# Fitting a minibinder to an S26 signal peptidase

How can a small protein displace water from a surface that mixes exposed backbone, greasy side chains and charged loops? It must replace the hydrogen bonds it breaks while covering the nonpolar patches. This site on an S26 family signal peptidase from Hyphomonas chukchiensis poses that problem to a 63-residue minibinder.

Target: MDGVSRGDLVVSNLPEEASKLASERHYLAPGIPVIKTVRALDGDRVCEIDGVLEINGAPTVRLLPADRLGRALPSPWKGCSQLQPGEVLLLSDRTPDSFDGRYFGAVRKSDIVGQAVWLGGAGKQPVEDGFEESGMRPEVT

Starting binder: MKKENLLFKPKGEDTIYTLTLVRDEENDQLYFAKAILKDGGTLIAAYEASPNEDSKEIDYKKL

Every structure here is computed, and the effect of each substitution is inferred from those predictions rather than measured. Each design is compared with the template, the best sequence up to that point.

At the outset, the binder's first strand pairs with the target backbone at Q115, V117 and L119. Its fourth strand meets target P33 and I35, then leads into a loop lying against target Y27, R68, D97 and F99.

## The flanks of the interface

Would Y47→F/Y60→W make a stronger or weaker binder? Neither; predicted binding is comparable, and the template stays. F47 keeps target I35 and R94 and reaches W118, but its backbone hydrogen bond to target K36 disappears. W60 touches target A29 while losing I32, so gains and losses may cancel.

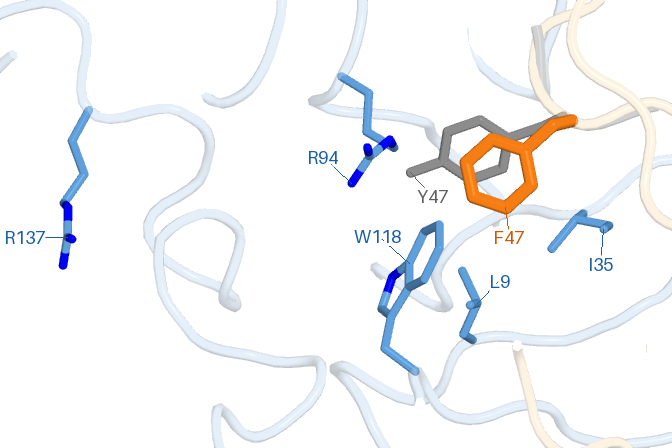
Y47→F near target I35, R94 and W118, with the old side chain gray, the new one orange and target residues blue. Here and below, any dashes link polar atoms that lie close in one sampled model; the text goes by what most predictions agree on, which may be fewer bonds.

Which way does K2→L/F32→Q shift affinity? Neither way, by prediction, and the pair is set aside. Binder position 2 makes no lasting contact as either residue, and Q32 gives up only the phenylalanine's faint touch on target L28.

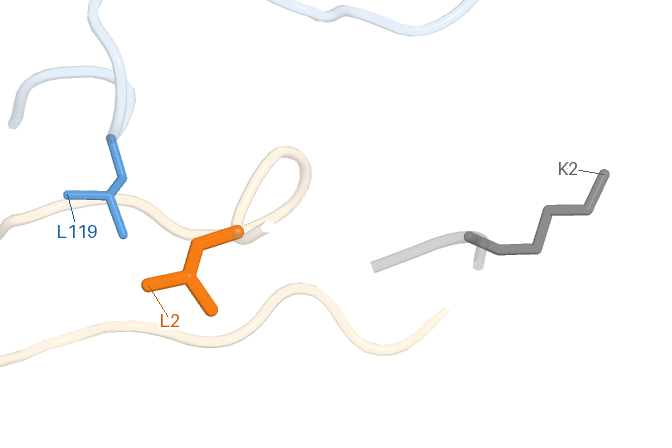
K2→L near target L119, with the old binder laid onto the new pose.

What does R23→Y do to the interaction? Nothing notable; the modelled interaction holds, as does the template. Tyrosine grazes target R94, where arginine had no regular partner. Elsewhere, binder E48 loses its salt bridge to R94, F8 loses target V113 and Y60 loses target I32, at little apparent cost.

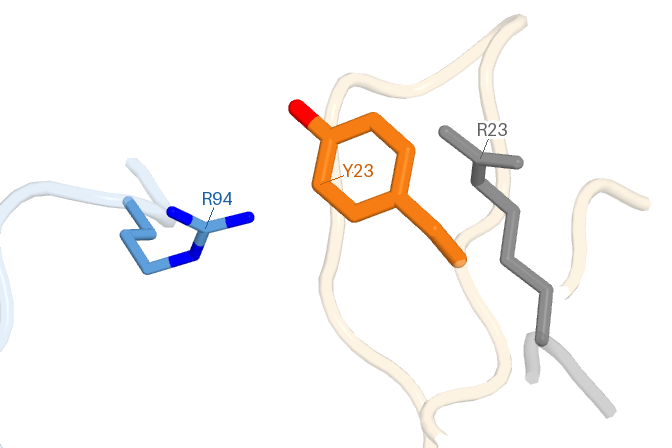
R23→Y beside target R94, with the old binder laid onto the new pose.

## The first strand

Is the binder stronger or weaker with F8→Y/K9→Y/D28→H? It is predicted to be much the same, so none is kept. Y8 trades nonpolar contact with target V113 for a hydrogen bond to its backbone. Y9 retains the backbone pairing with target Q115 and leans on V117, while H28 loses a marginal contact with target R94.

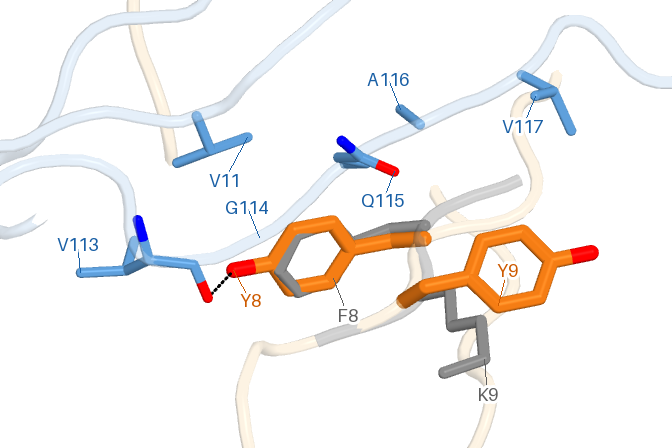
F8→Y/K9→Y beside target V11 and V113 through V117.

Where does L6→Q send affinity? Downward; predicted affinity drops, and the design is discarded. Leucine nestles among target L9, I35, A116 and W118, whereas the glutamine variant cannot be placed on the target with confidence. A polar amide probably sheds its water here without finding partners in return.

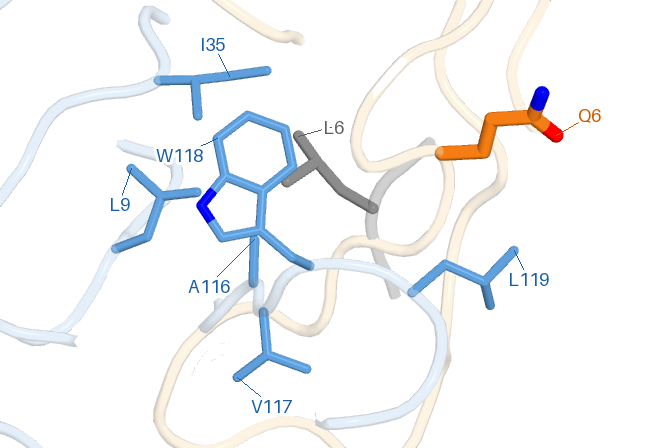
L6→Q near target L9, I35, A116 and W118, with the variant laid onto the earlier design's pose.

How does N5→L/L7→W/A46→E affect the interaction? It loosens the predicted interaction, leaving no reliable binding geometry, and the template stands. Originally, binder N5 and L7 pair with target L119 and V117, and A46 rests against target L28. A bulky tryptophan might disturb the pairing, or glutamate might bury a charge, but this design cannot separate the causes.

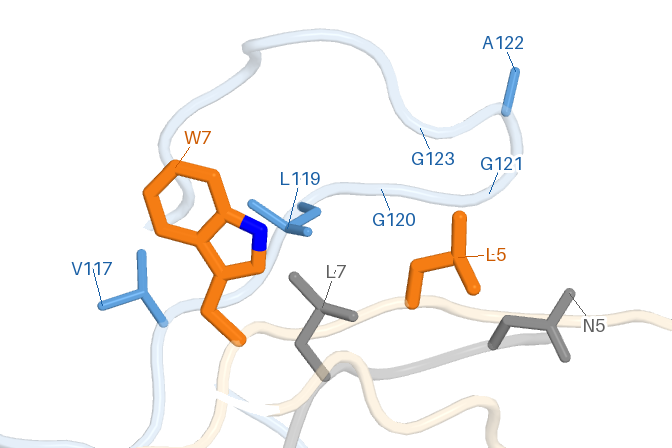
L7→W/N5→L near target V117 and L119 through G123.

## The fourth strand and adjoining loop

Would you call Y31→W/A46→Y stronger or weaker? Neither; computed binding is comparable, and both are dropped. W31 presses more firmly on target R94. Y46 adds target I32 while keeping L28 and the backbone bonds to P33 and I35. Position 46 appears to have room for a ring, though the added bulk brings no net gain.

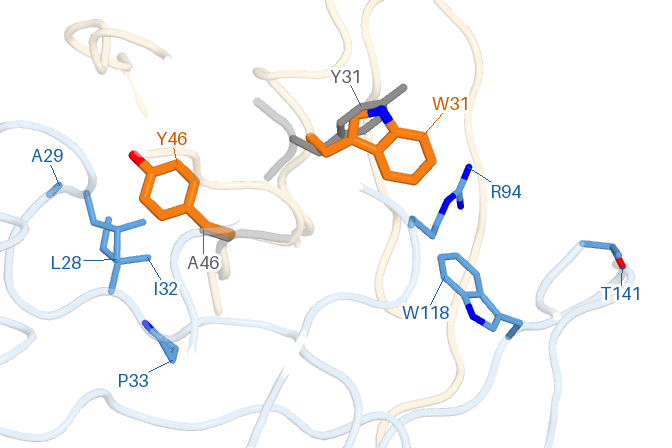
A46→Y/Y31→W near target L28, I32, P33 and R94.

In which direction does A46→S/Y47→M move affinity? Upward; predicted affinity rises, and this becomes the template. S46 preserves alanine's contacts. M47 leaves target R94 and lies against I35 and W118, keeping the backbone bond to K36. Further along, binder S50 settles against target D97, and P51 gains target L64 and Y103. F47 also reached W118 without a net gain, so methionine's flexibility or the reseated loop may matter more, although serine could share the credit.

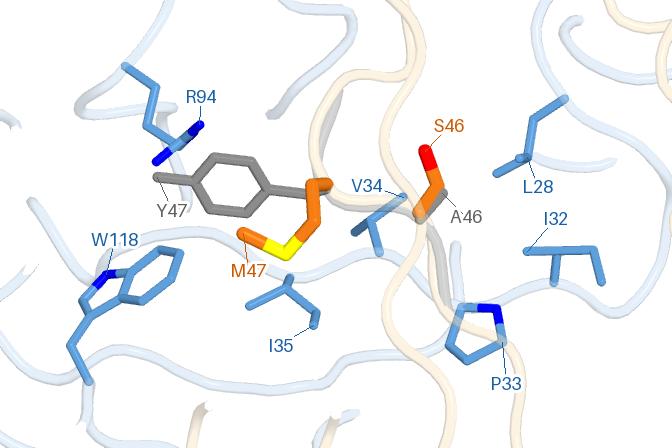
A46→S/Y47→M near target L28, P33, I35, R94 and W118.

What happens to the interaction with A45→V/P51→L/Y60→F? It loosens in the model, and the template is retained. V45 adds target V11, but F60 lets go of target A29 and I32. Proline at 51 touches target Y27, L64, D67, L73, F99 and Y103, with a backbone bond to R68; leucine keeps only Y27. Losing the rigid ring that probably shapes this loop is the likeliest cause, though it is not tested alone.

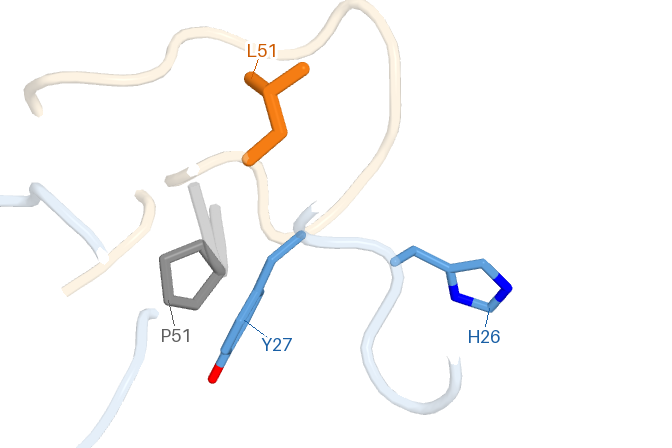
P51→L near target H26 and Y27, with the old binder laid onto the new pose.

Does F8→Y/L21→Y give a stronger or weaker binder? Weaker, by prediction, so neither is adopted. Y8 again swaps packing against target V113 for a bond to its backbone. Y21 touches target W118 just as leucine does, and binder S46 loses target L28. Since Y8 was tolerated in an earlier combination, the larger ring at 21 is a suspect, but the contacts do not settle it.

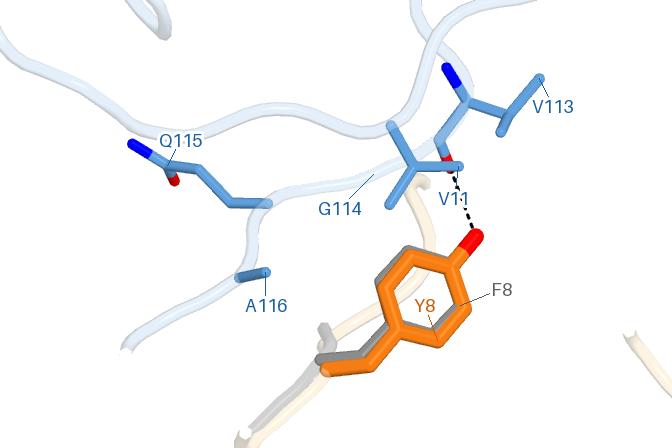
F8→Y beside target V11 and V113 through A116.

Which way does affinity go with Y31→L/A49→V/K56→S? Upward; it is expected to rise, and all three enter the template. Alanine at 49 touches target L28, whereas valine lies against target Y27 and F99, preserving the backbone bond to F99. L31 only brushes target R94, and S56 keeps lysine's contact with target H26. A branched nonpolar group filling space between aromatic rings is a plausible explanation, but no design isolates it.

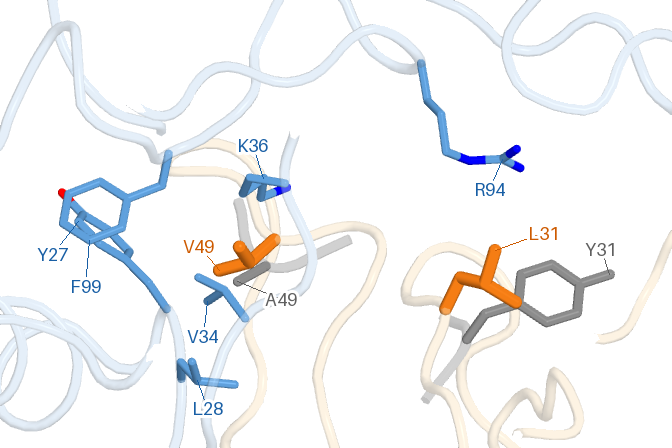
A49→V/Y31→L near target Y27, L28, V34, R94 and F99.

What does Q29→E/S50→F do to the interaction? It loosens the predicted interaction, and the pair is rejected. E29 gains a salt bridge with target R68. F50 rests on target T95 and D97 but forfeits serine's hydrogen bonds to the side chain and backbone of D97, while binder P51 loses target L64 and Y103. The small hydroxyl probably holds the loop in a way that a ring cannot.

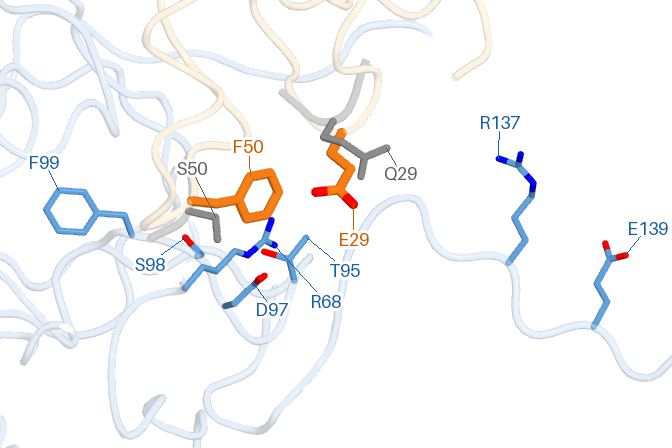
S50→F/Q29→E near target R68, T95, D97 and F99.

## The loop's charged positions

Would E53→N leave the binder stronger or weaker? Neither; predicted binding is comparable, and the template is unchanged. Both side chains merely skim target H26, Y27 and R68, so removing the charge seems to matter little.

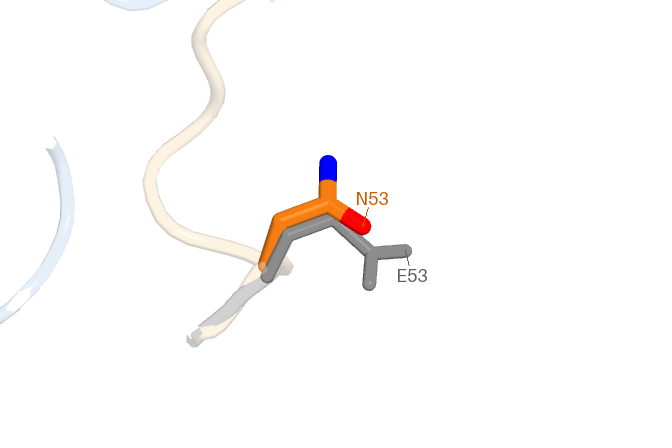
E53→N, with no target residue close enough to be drawn.

How does E48→A shift affinity? Computed affinity stays level, and alanine is not kept. The salt bridge with target R94 vanishes and contact with T95 fades. Binder S55 gains a hydrogen bond to the target Y27 backbone, while M47 loses its bond to target K36. The salt bridge appears dispensable, as exposed ion pairs often are.

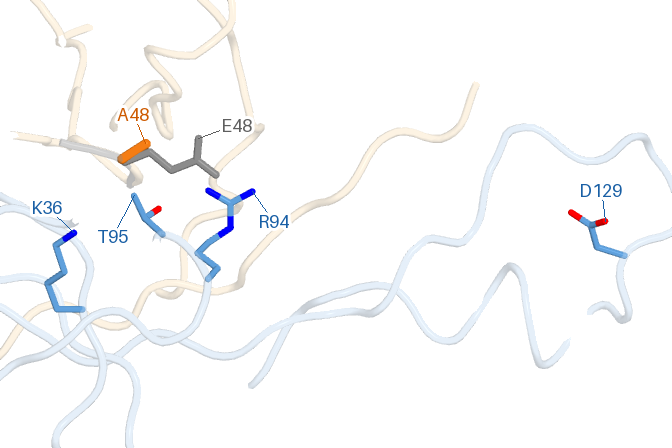
E48→A near target K36, R94, T95 and D129.

What is the effect of E48→N on the interaction? It tightens the modelled interaction, giving a new template. Asparagine also gives up target R94, with the same changes at binder S55 and M47, but it stays against target T95. Compared with glutamate and alanine, a neutral side chain large enough to reach T95 may be the best fit, though the contacts explain this only partly.

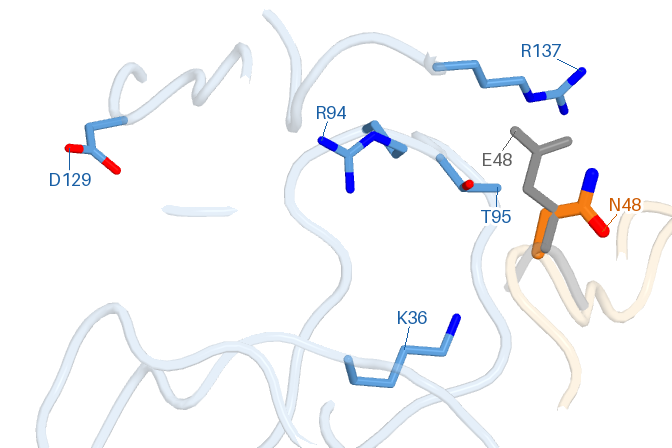
E48→N near target K36, R94, T95 and D129.

Is the binder stronger or weaker after M1→N/E53→K? Stronger, in the prediction, and both are carried forward. N1 loses methionine's slight touch on target T141. K53 forms salt bridges with target D97 and E128, where glutamate had only glancing contacts elsewhere, although binder N52 loses its hydrogen bond to D97. Neutral asparagine at 53 made no difference, so the positive charge is the probable contributor, with a role for N1 not excluded.

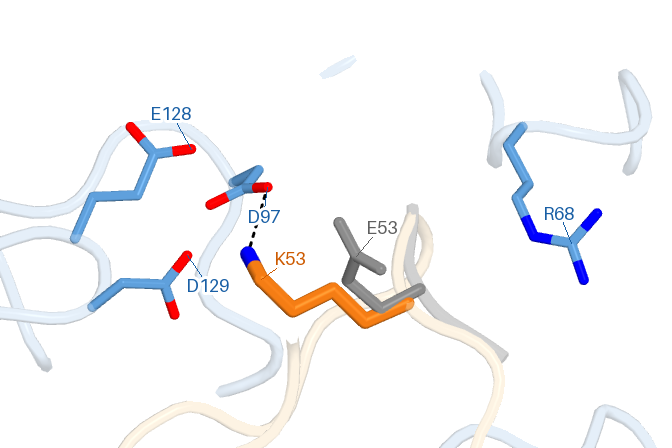
E53→K near target R68, D97, E128 and D129.

## What this target wants

The best design carries M1→N/Y31→L/A46→S/Y47→M/E48→N/A49→V/E53→K/K56→S. It is predicted to bind far better than the start, with a confidently modelled interface.

Final binder: NKKENLLFKPKGEDTIYTLTLVRDEENDQLLFAKAILKDGGTLIASMNVSPNKDSSEIDYKKL

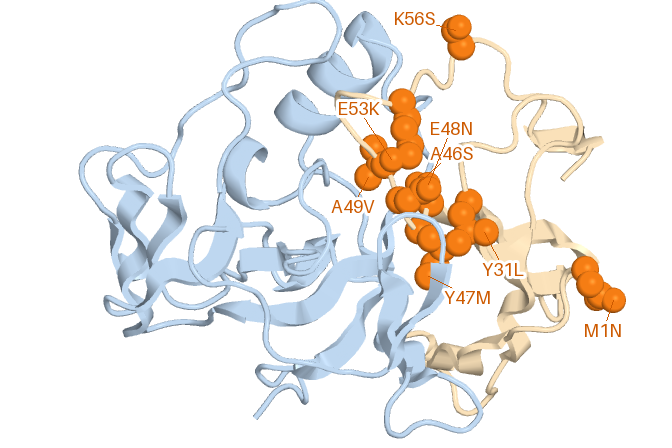
The whole final complex, with the target pale blue, the binder pale orange and side chains that differ from the start as orange spheres.

The predictions favor a first strand paired with the target backbone, with nonpolar L6 against target A116 and W118. The best design also retains binder L7, F8 and L21 on this face, and K11 bonded to the backbone of target K109 and I112.

Along the fourth strand and loop, they favor an uncharged residue at binder 46, flexible methionine at 47 against target I35 and W118, and neutral asparagine at 48. Next come valine at 49 between target Y27 and F99, serine at 50 bonding to target D97, proline at 51, and a positive side chain at 53 facing target D97 and E128. Most of these preferences rest on combined substitutions and remain tentative.

The clearest thing to avoid is a polar amide at binder 6. The predictions also caution against replacing S50 or P51 with larger greasy residues, and extra aromatic bulk brings no modelled gain wherever it is tried.